# Substitutions in a minibinder designed against a Cohnella SRPBCC family protein

The starting design was a helical minibinder of 94 residues, for which modelling found no reliable placement on the target, an SRPBCC family protein from Cohnella (possibly a single domain of it). All structures and binding effects described here were computed, and none was measured.

Target sequence: MEPGQWRIEAVTIERDADEVYEYAANPANFAEWATSFCLSVRENEAGWSIETTEGEMTLRFAERNPYGIMDHYVASADGPERPNHARVVPFGGGSRVIFTVFQAKDPLDLPLALGCRNVREDLQRLKSVLESEVSEGSRRIGEGKRRKAEDRKG

Starting binder sequence: MEDFFKEYAERIKENLGDPEKAKAIAEQMYEAFEEQLEKAESVSEKEKERIERKLKNSLKSVKKASEDKLKSKVETFAIRIQRIYEKKIAKPSQ

Each variant was built on the running best and compared with it. All substitutions were in the binder.

## p.Ser61Asp

In helix 3, p.Ser61Asp was predicted to be harmful. The binder could not be placed reliably with either residue, so no contact could account for the difference. The starting design remained the running best.

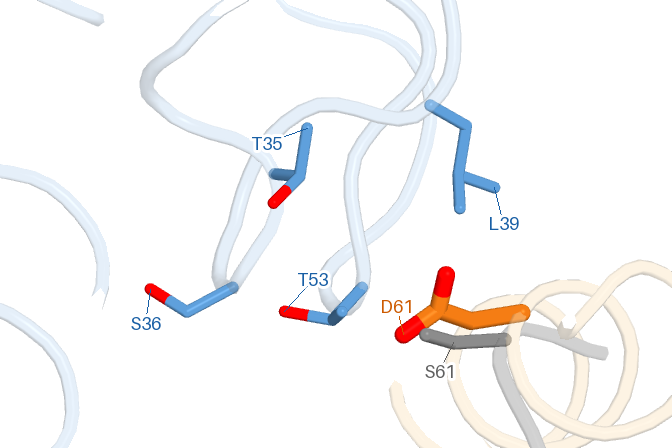
Close-up of p.Ser61Asp with target Thr35, Ser36, Leu39 and Thr53, showing the old side chain in gray, the new one in orange and target residues in blue. Dashes in these pictures mark polar contacts in a single prediction; the discussion ignores those that don't recur across predictions.

## p.Thr76Asp

Predicted affinity increased with p.Thr76Asp in helix 4, and the binder now took up a defined position. Asp76 lay against target Leu110, formed a salt bridge with target Arg117 and hydrogen-bonded to target Asn118. A carboxylate can pair with a positive charge while accepting a hydrogen bond from an amide, which probably anchored the binder to this target helix. The variant became the running best.

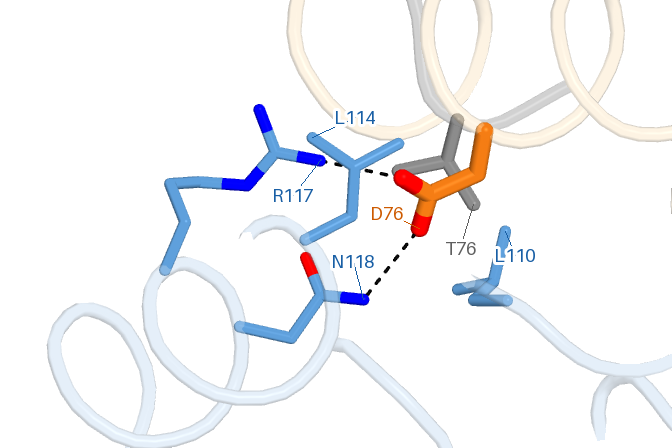
Position of p.Thr76Asp relative to target Leu110, Leu114, Arg117 and Asn118.

## p.Arg53Lys

The helix 3 substitution p.Arg53Lys was predicted to be harmless but brought no gain. Neither side chain engaged the target consistently, and the positive charge was conserved. Arg53 was retained.

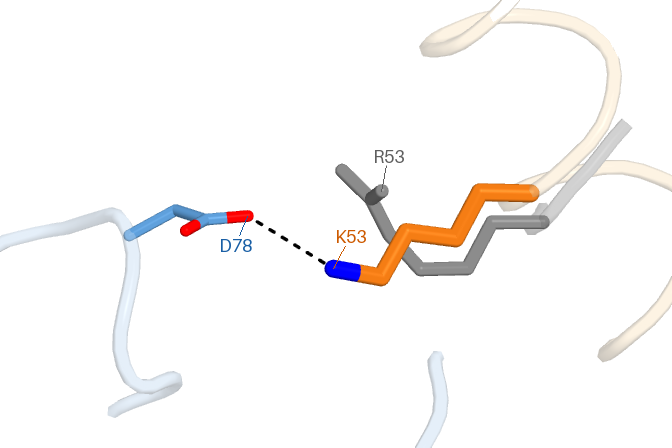
Close-up of p.Arg53Lys with target Asp78.

## p.Asn57His

With p.Asn57His, also in helix 3, the modelled interaction stayed about as strong. Asn57 had rested against target Glu54 and Gly55, and the larger histidine also reached target Glu51 and Thr53. Binder Arg80 gained a salt bridge with target Glu54. The broader contact yielded no net benefit, and the substitution was dropped.

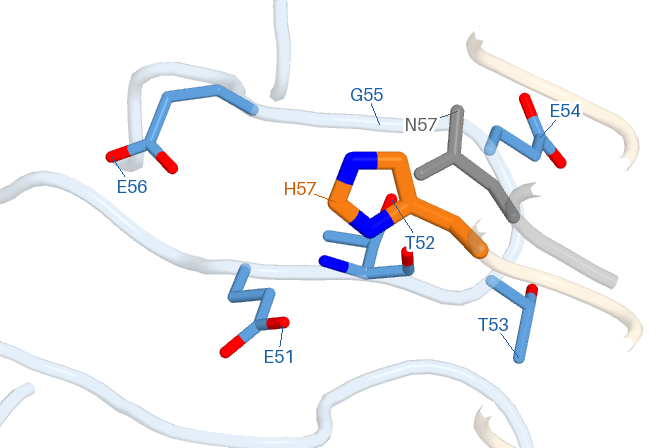
The p.Asn57His site alongside target residues Glu51 to Glu56.

## p.Glu75Gln

Predicted affinity was essentially unchanged by p.Glu75Gln in helix 4. The salt bridge to target Arg117 became a hydrogen bond, while binder Lys69 gained a salt bridge with target Glu121. The charge at 75 appeared dispensable, perhaps because neighbouring Asp76 could also pair with Arg117. Glu75 stayed in place.

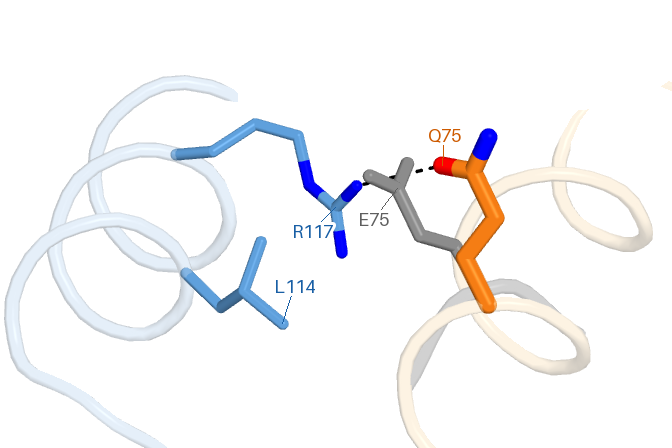
View of p.Glu75Gln with target Leu114 and Arg117.

## p.Lys60Glu and p.Arg83Gln

Together, p.Lys60Glu in helix 3 and p.Arg83Gln in helix 4 were expected to hurt binding. Lys60 had formed a salt bridge with target Glu51, whereas Glu60 found no lasting partner. Gln83 touched target Pro111 as arginine had, and binder Asn57 gained a hydrogen bond to the backbone of target Glu54. Reversing a charge opposite an acidic residue was the likelier cause, although this variant could not separate the substitutions. Neither was kept.

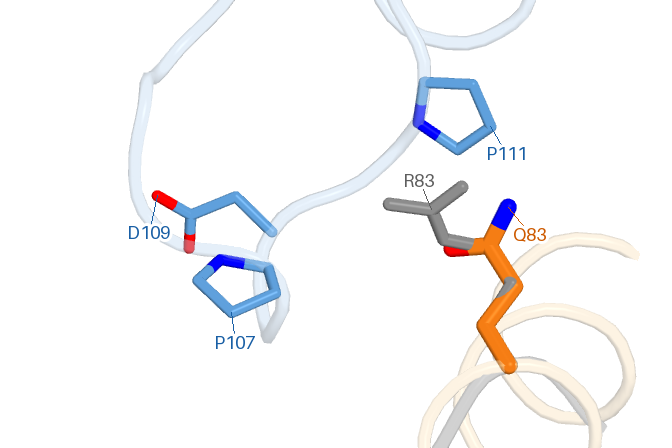
Close-up of p.Arg83Gln with target Pro107, Asp109 and Pro111.

## p.Asn57Ala

The modelled interaction became much stronger with p.Asn57Ala in helix 3. Alanine kept the contact with target Glu54 but no longer reached Gly55, and binder Arg80 formed a salt bridge with Glu54. That bridge had also appeared with histidine, so it was unlikely to explain the gain alone. More plausibly, a small, helix-favouring residue let helix 3 settle against the target loop without crowding it. This variant became the running best.

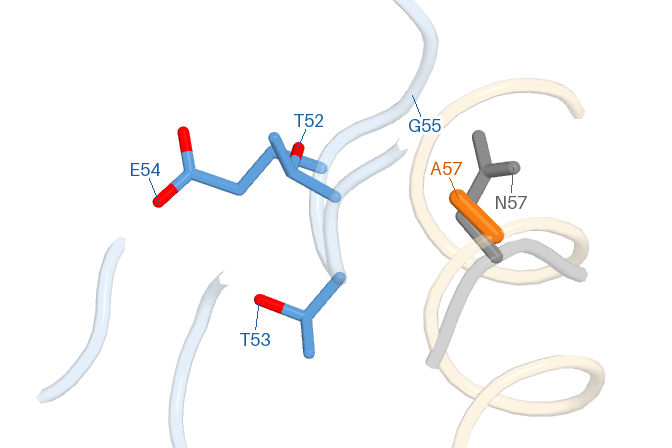
The p.Asn57Ala site beside target Thr52, Thr53, Glu54 and Gly55.

## p.Arg50Phe and p.Arg80Tyr

Predicted affinity fell sharply when p.Arg50Phe in helix 3 was combined with p.Arg80Tyr in helix 4. Arg50 had paired with target Asp106 and lain against Leu108. Arg80 had linked two target loops, forming a salt bridge with Glu54, hydrogen-bonding to the Leu108 backbone and contacting Leu110.

With the aromatic replacements, the binder no longer docked reliably. Uncharged rings probably could not replace flexible, positive side chains among these acidic loops, although the share of each substitution was unknown. Both arginines were retained.

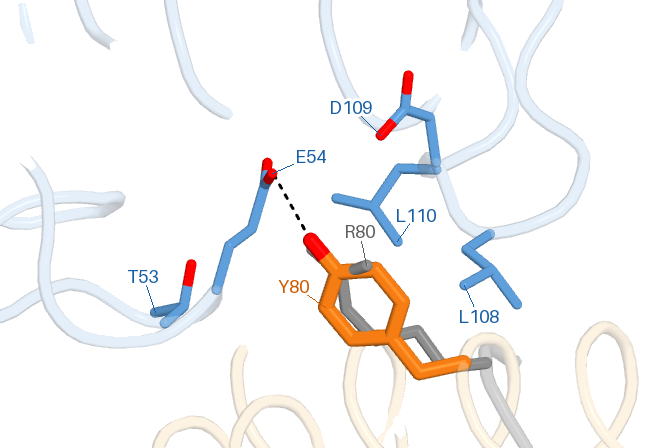
View of p.Arg80Tyr with target Thr53, Glu54, Leu108, Asp109 and Leu110.

## p.Lys73Arg and p.Ile84Ala

The helix 4 pair p.Lys73Arg and p.Ile84Ala was predicted to be helpful. Lys73 had hydrogen-bonded to the backbone of target Thr35 and Ser36. Arg73 kept the Thr35 bond and also lay against target Leu39 and Thr53. Ala84 only grazed target Leu108, which isoleucine had contacted more fully.

Elsewhere, binder Arg53 gained a salt bridge with target Asp78 and binder Lys69 a hydrogen bond to target Thr35, while binder Arg83 lost its bond to the backbone of target Asp109. The broader arginine, the reduced bulk at 84, or both may have improved the fit. The pair was carried forward into the running best.

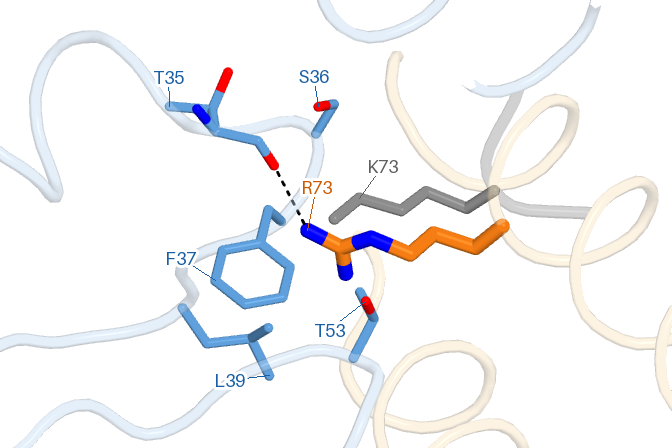
Close-up of p.Lys73Arg with target Thr35, Ser36, Phe37, Leu39 and Thr53.

## p.Asp76Arg

Predicted affinity was lower with p.Asp76Arg in helix 4. Arginine still touched target Leu110 and hydrogen-bonded to Asn118, but it put a positive charge beside Arg117 in place of the salt bridge. Binder Glu75 also lost its bridge to Arg117, and binder Ile79 its contact with target Pro111. Repulsion probably disturbed this stretch of helix, outweighing a restored bond from binder Arg83 to the target Asp109 backbone. Asp76 was retained.

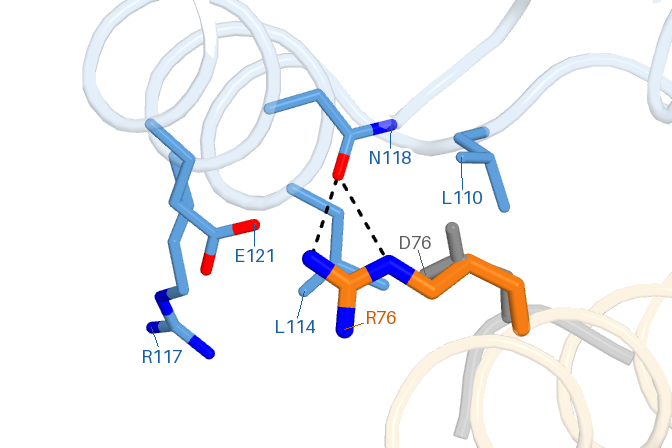
The p.Asp76Arg site with target Leu110, Leu114, Arg117, Asn118 and Glu121.

## p.Arg83Lys

Further along helix 4, p.Arg83Lys was expected neither to help nor to hurt. Like arginine, lysine touched target Pro107 and hydrogen-bonded to its backbone. It lost the contact with target Pro111 but added a bond to the Asp109 backbone, and binder Arg80 gained a salt bridge with that same target aspartate. These exchanges apparently balanced, and the running best was unchanged.

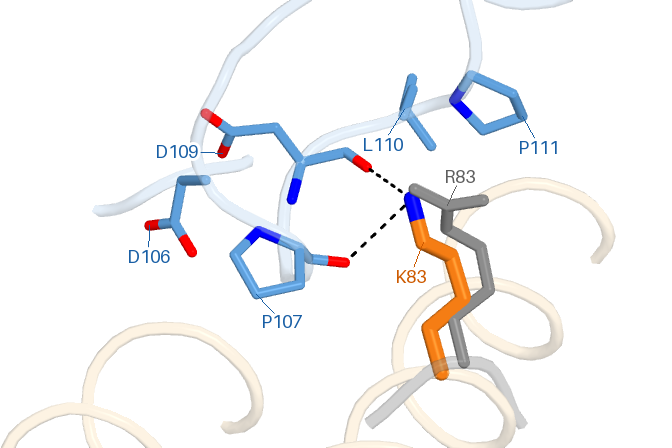
View of p.Arg83Lys with target Asp106, Pro107, Asp109, Leu110 and Pro111.

## p.Asp76Asn

The modelled interaction weakened with p.Asp76Asn in helix 4. Asparagine stayed against target Leu110, but it made only a hydrogen bond to Arg117 and lost the bond to Asn118. Binder Arg83 again bonded to the target Asp109 backbone. Because asparagine is nearly the same size as aspartate, the result suggested that the carboxylate itself mattered. The substitution was discarded.

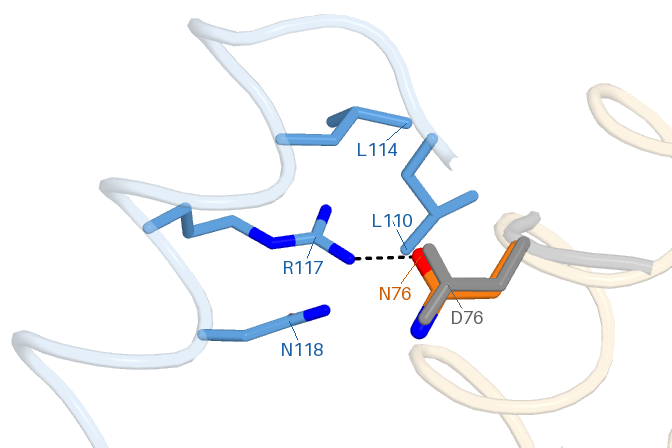
Close-up of p.Asp76Asn with target Leu110, Leu114, Arg117 and Asn118.

## p.Ala57Arg

In helix 3, p.Ala57Arg was predicted to be very harmful. Arginine touched target Gly55 as well as Glu54, yet formed no salt bridge with the glutamate, and binder Arg53 lost its bridge to target Asp78. Asparagine, histidine and arginine had all reached Gly55 and all fared worse than alanine, consistent with limited room at this position. Ala57 was kept.

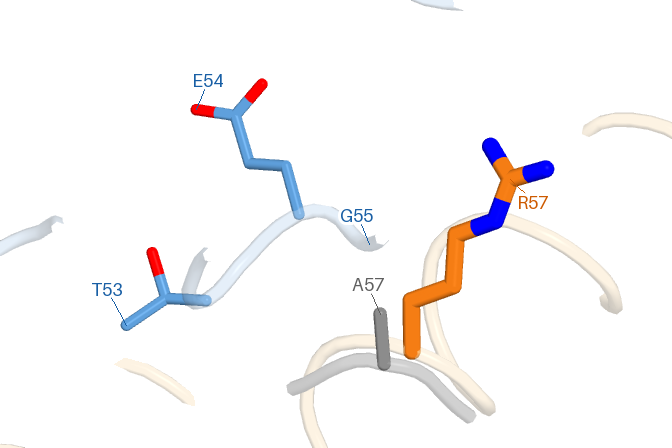
The p.Ala57Arg site beside target Thr53, Glu54 and Gly55.

## p.Lys69Gln and p.Arg83Gln

Combining p.Lys69Gln and p.Arg83Gln in helix 4 left predicted affinity about the same. Lys69 had touched and hydrogen-bonded to target Thr35, which Gln69 only brushed. Gln83 gave up close contact with target Pro107 and Pro111 but hydrogen-bonded to the backbone of Pro107 and Asp109. Binder Ser72 gained a hydrogen bond to target Glu121.

Neither positive charge seemed essential, which further implicated p.Lys60Glu in the earlier loss. The pair was not adopted.

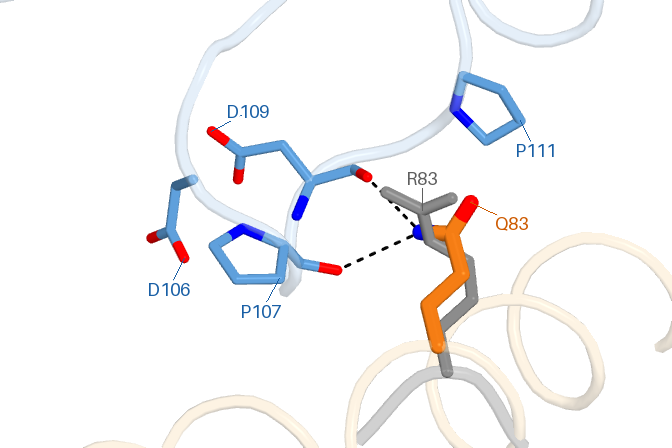
View of p.Arg83Gln with target Asp106, Pro107, Asp109 and Pro111.

## p.Ile51Val

The modelled interaction held steady with p.Ile51Val in helix 3. Both branched, nonpolar side chains rested against target Leu108, so the extra carbon of isoleucine appeared to add little. The running best kept Ile51.

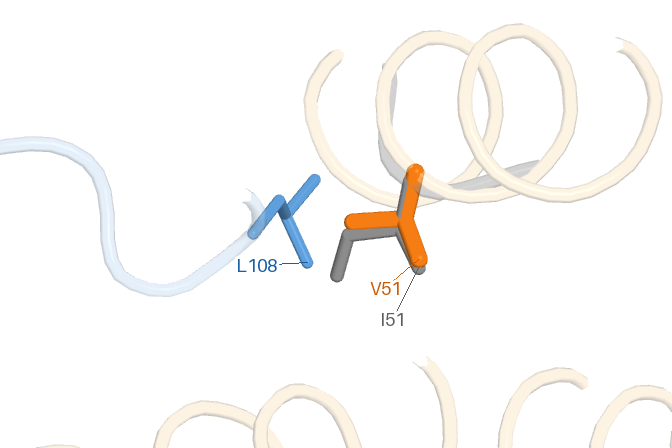
Close-up of p.Ile51Val with target Leu108.

## p.Asp76Leu

Predicted affinity decreased greatly with p.Asp76Leu in helix 4. Leucine preserved the contact with target Leu110 but could bond to neither Arg117 nor Asn118. Binder Lys69 lost its close contact with target Thr35, and binder Arg80 switched its backbone hydrogen bond from target Leu108 to Thr53. Leaving both polar partners unmatched may explain why leucine fared worse than arginine or asparagine, each of which still bonded to one. Asp76 remained.

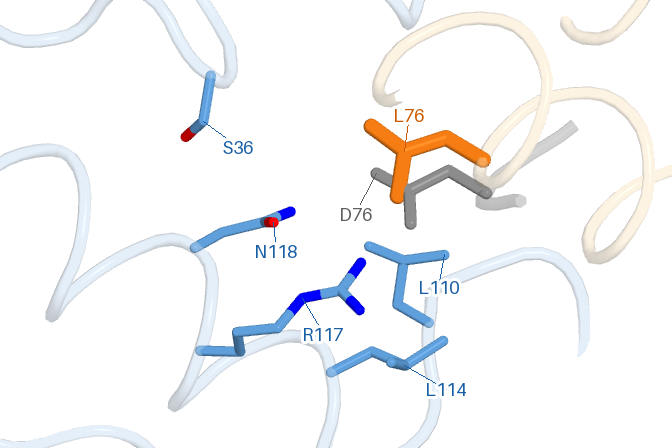
The p.Asp76Leu site with target Ser36, Leu110, Leu114, Arg117 and Asn118.

## p.Arg83Gln and p.Lys87Met

Near the end of helix 4, p.Arg83Gln with p.Lys87Met was predicted to be neutral. Gln83 again traded close contact with the target prolines for an added hydrogen bond to the Asp109 backbone, keeping the bond to Pro107. Met87 lay against target Pro107 as lysine had, suggesting that this contact relied on the nonpolar length of the side chain. Neither substitution was carried forward.

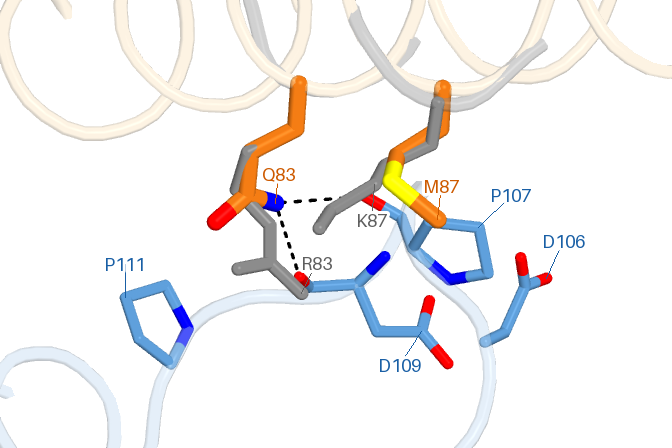
Close-up of p.Arg83Gln and p.Lys87Met with target Asp106, Pro107, Asp109 and Pro111.

## The final design

The best design overall carried p.Asn57Ala, p.Lys73Arg, p.Thr76Asp and p.Ile84Ala. Its predicted binding was far stronger than that of the starting design, with helices 3 and 4 forming a well-defined interface.

Final binder sequence: MEDFFKEYAERIKENLGDPEKAKAIAEQMYEAFEEQLEKAESVSEKEKERIERKLKASLKSVKKASEDKLKSRVEDFAIRIQRAYEKKIAKPSQ

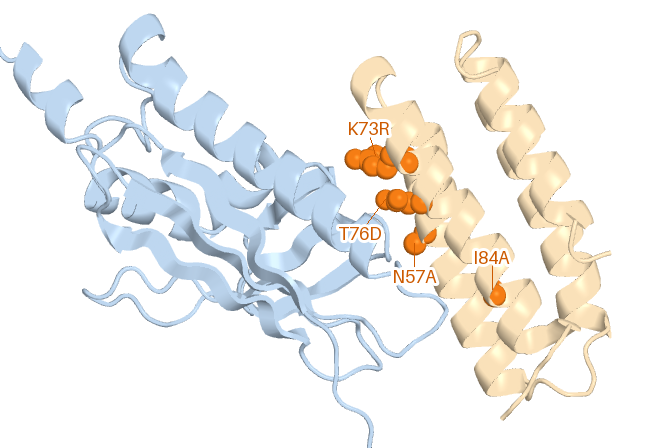
The whole final complex, with the target in pale blue, the binder in pale orange and the side chains that differ from the start as orange spheres.

## What the target wanted from a binder

The predictions most clearly favoured aspartate at binder position 76, facing target Arg117 and Asn118, and a small residue at 57, against target Glu54. They also favoured Arg73 with Ala84, although these were only tested together.

Positive binder side chains matched an otherwise largely acidic target surface: Arg50 met Asp106, Arg53 met Asp78, Lys60 and Lys64 met Glu51, Arg80 met Glu54, and Lys54 met Glu54, Asp106 and Asp109. Binder Ile51 and Ile79 supplied nonpolar contact, the former with target Leu108 and the latter with Pro111 and Leu114. Positions 54, 64 and 79 were never varied, so their importance was inferred from contacts alone.

The predictions tolerated valine at 51, glutamine at 75 and lysine at 83, as well as Gln83 paired with Gln69 or Met87. They disfavoured neutral or positive residues at 76, bulk at 57, aromatic replacement of Arg50 and Arg80 together, aspartate at 61 in the starting design, and probably a negative charge at 60.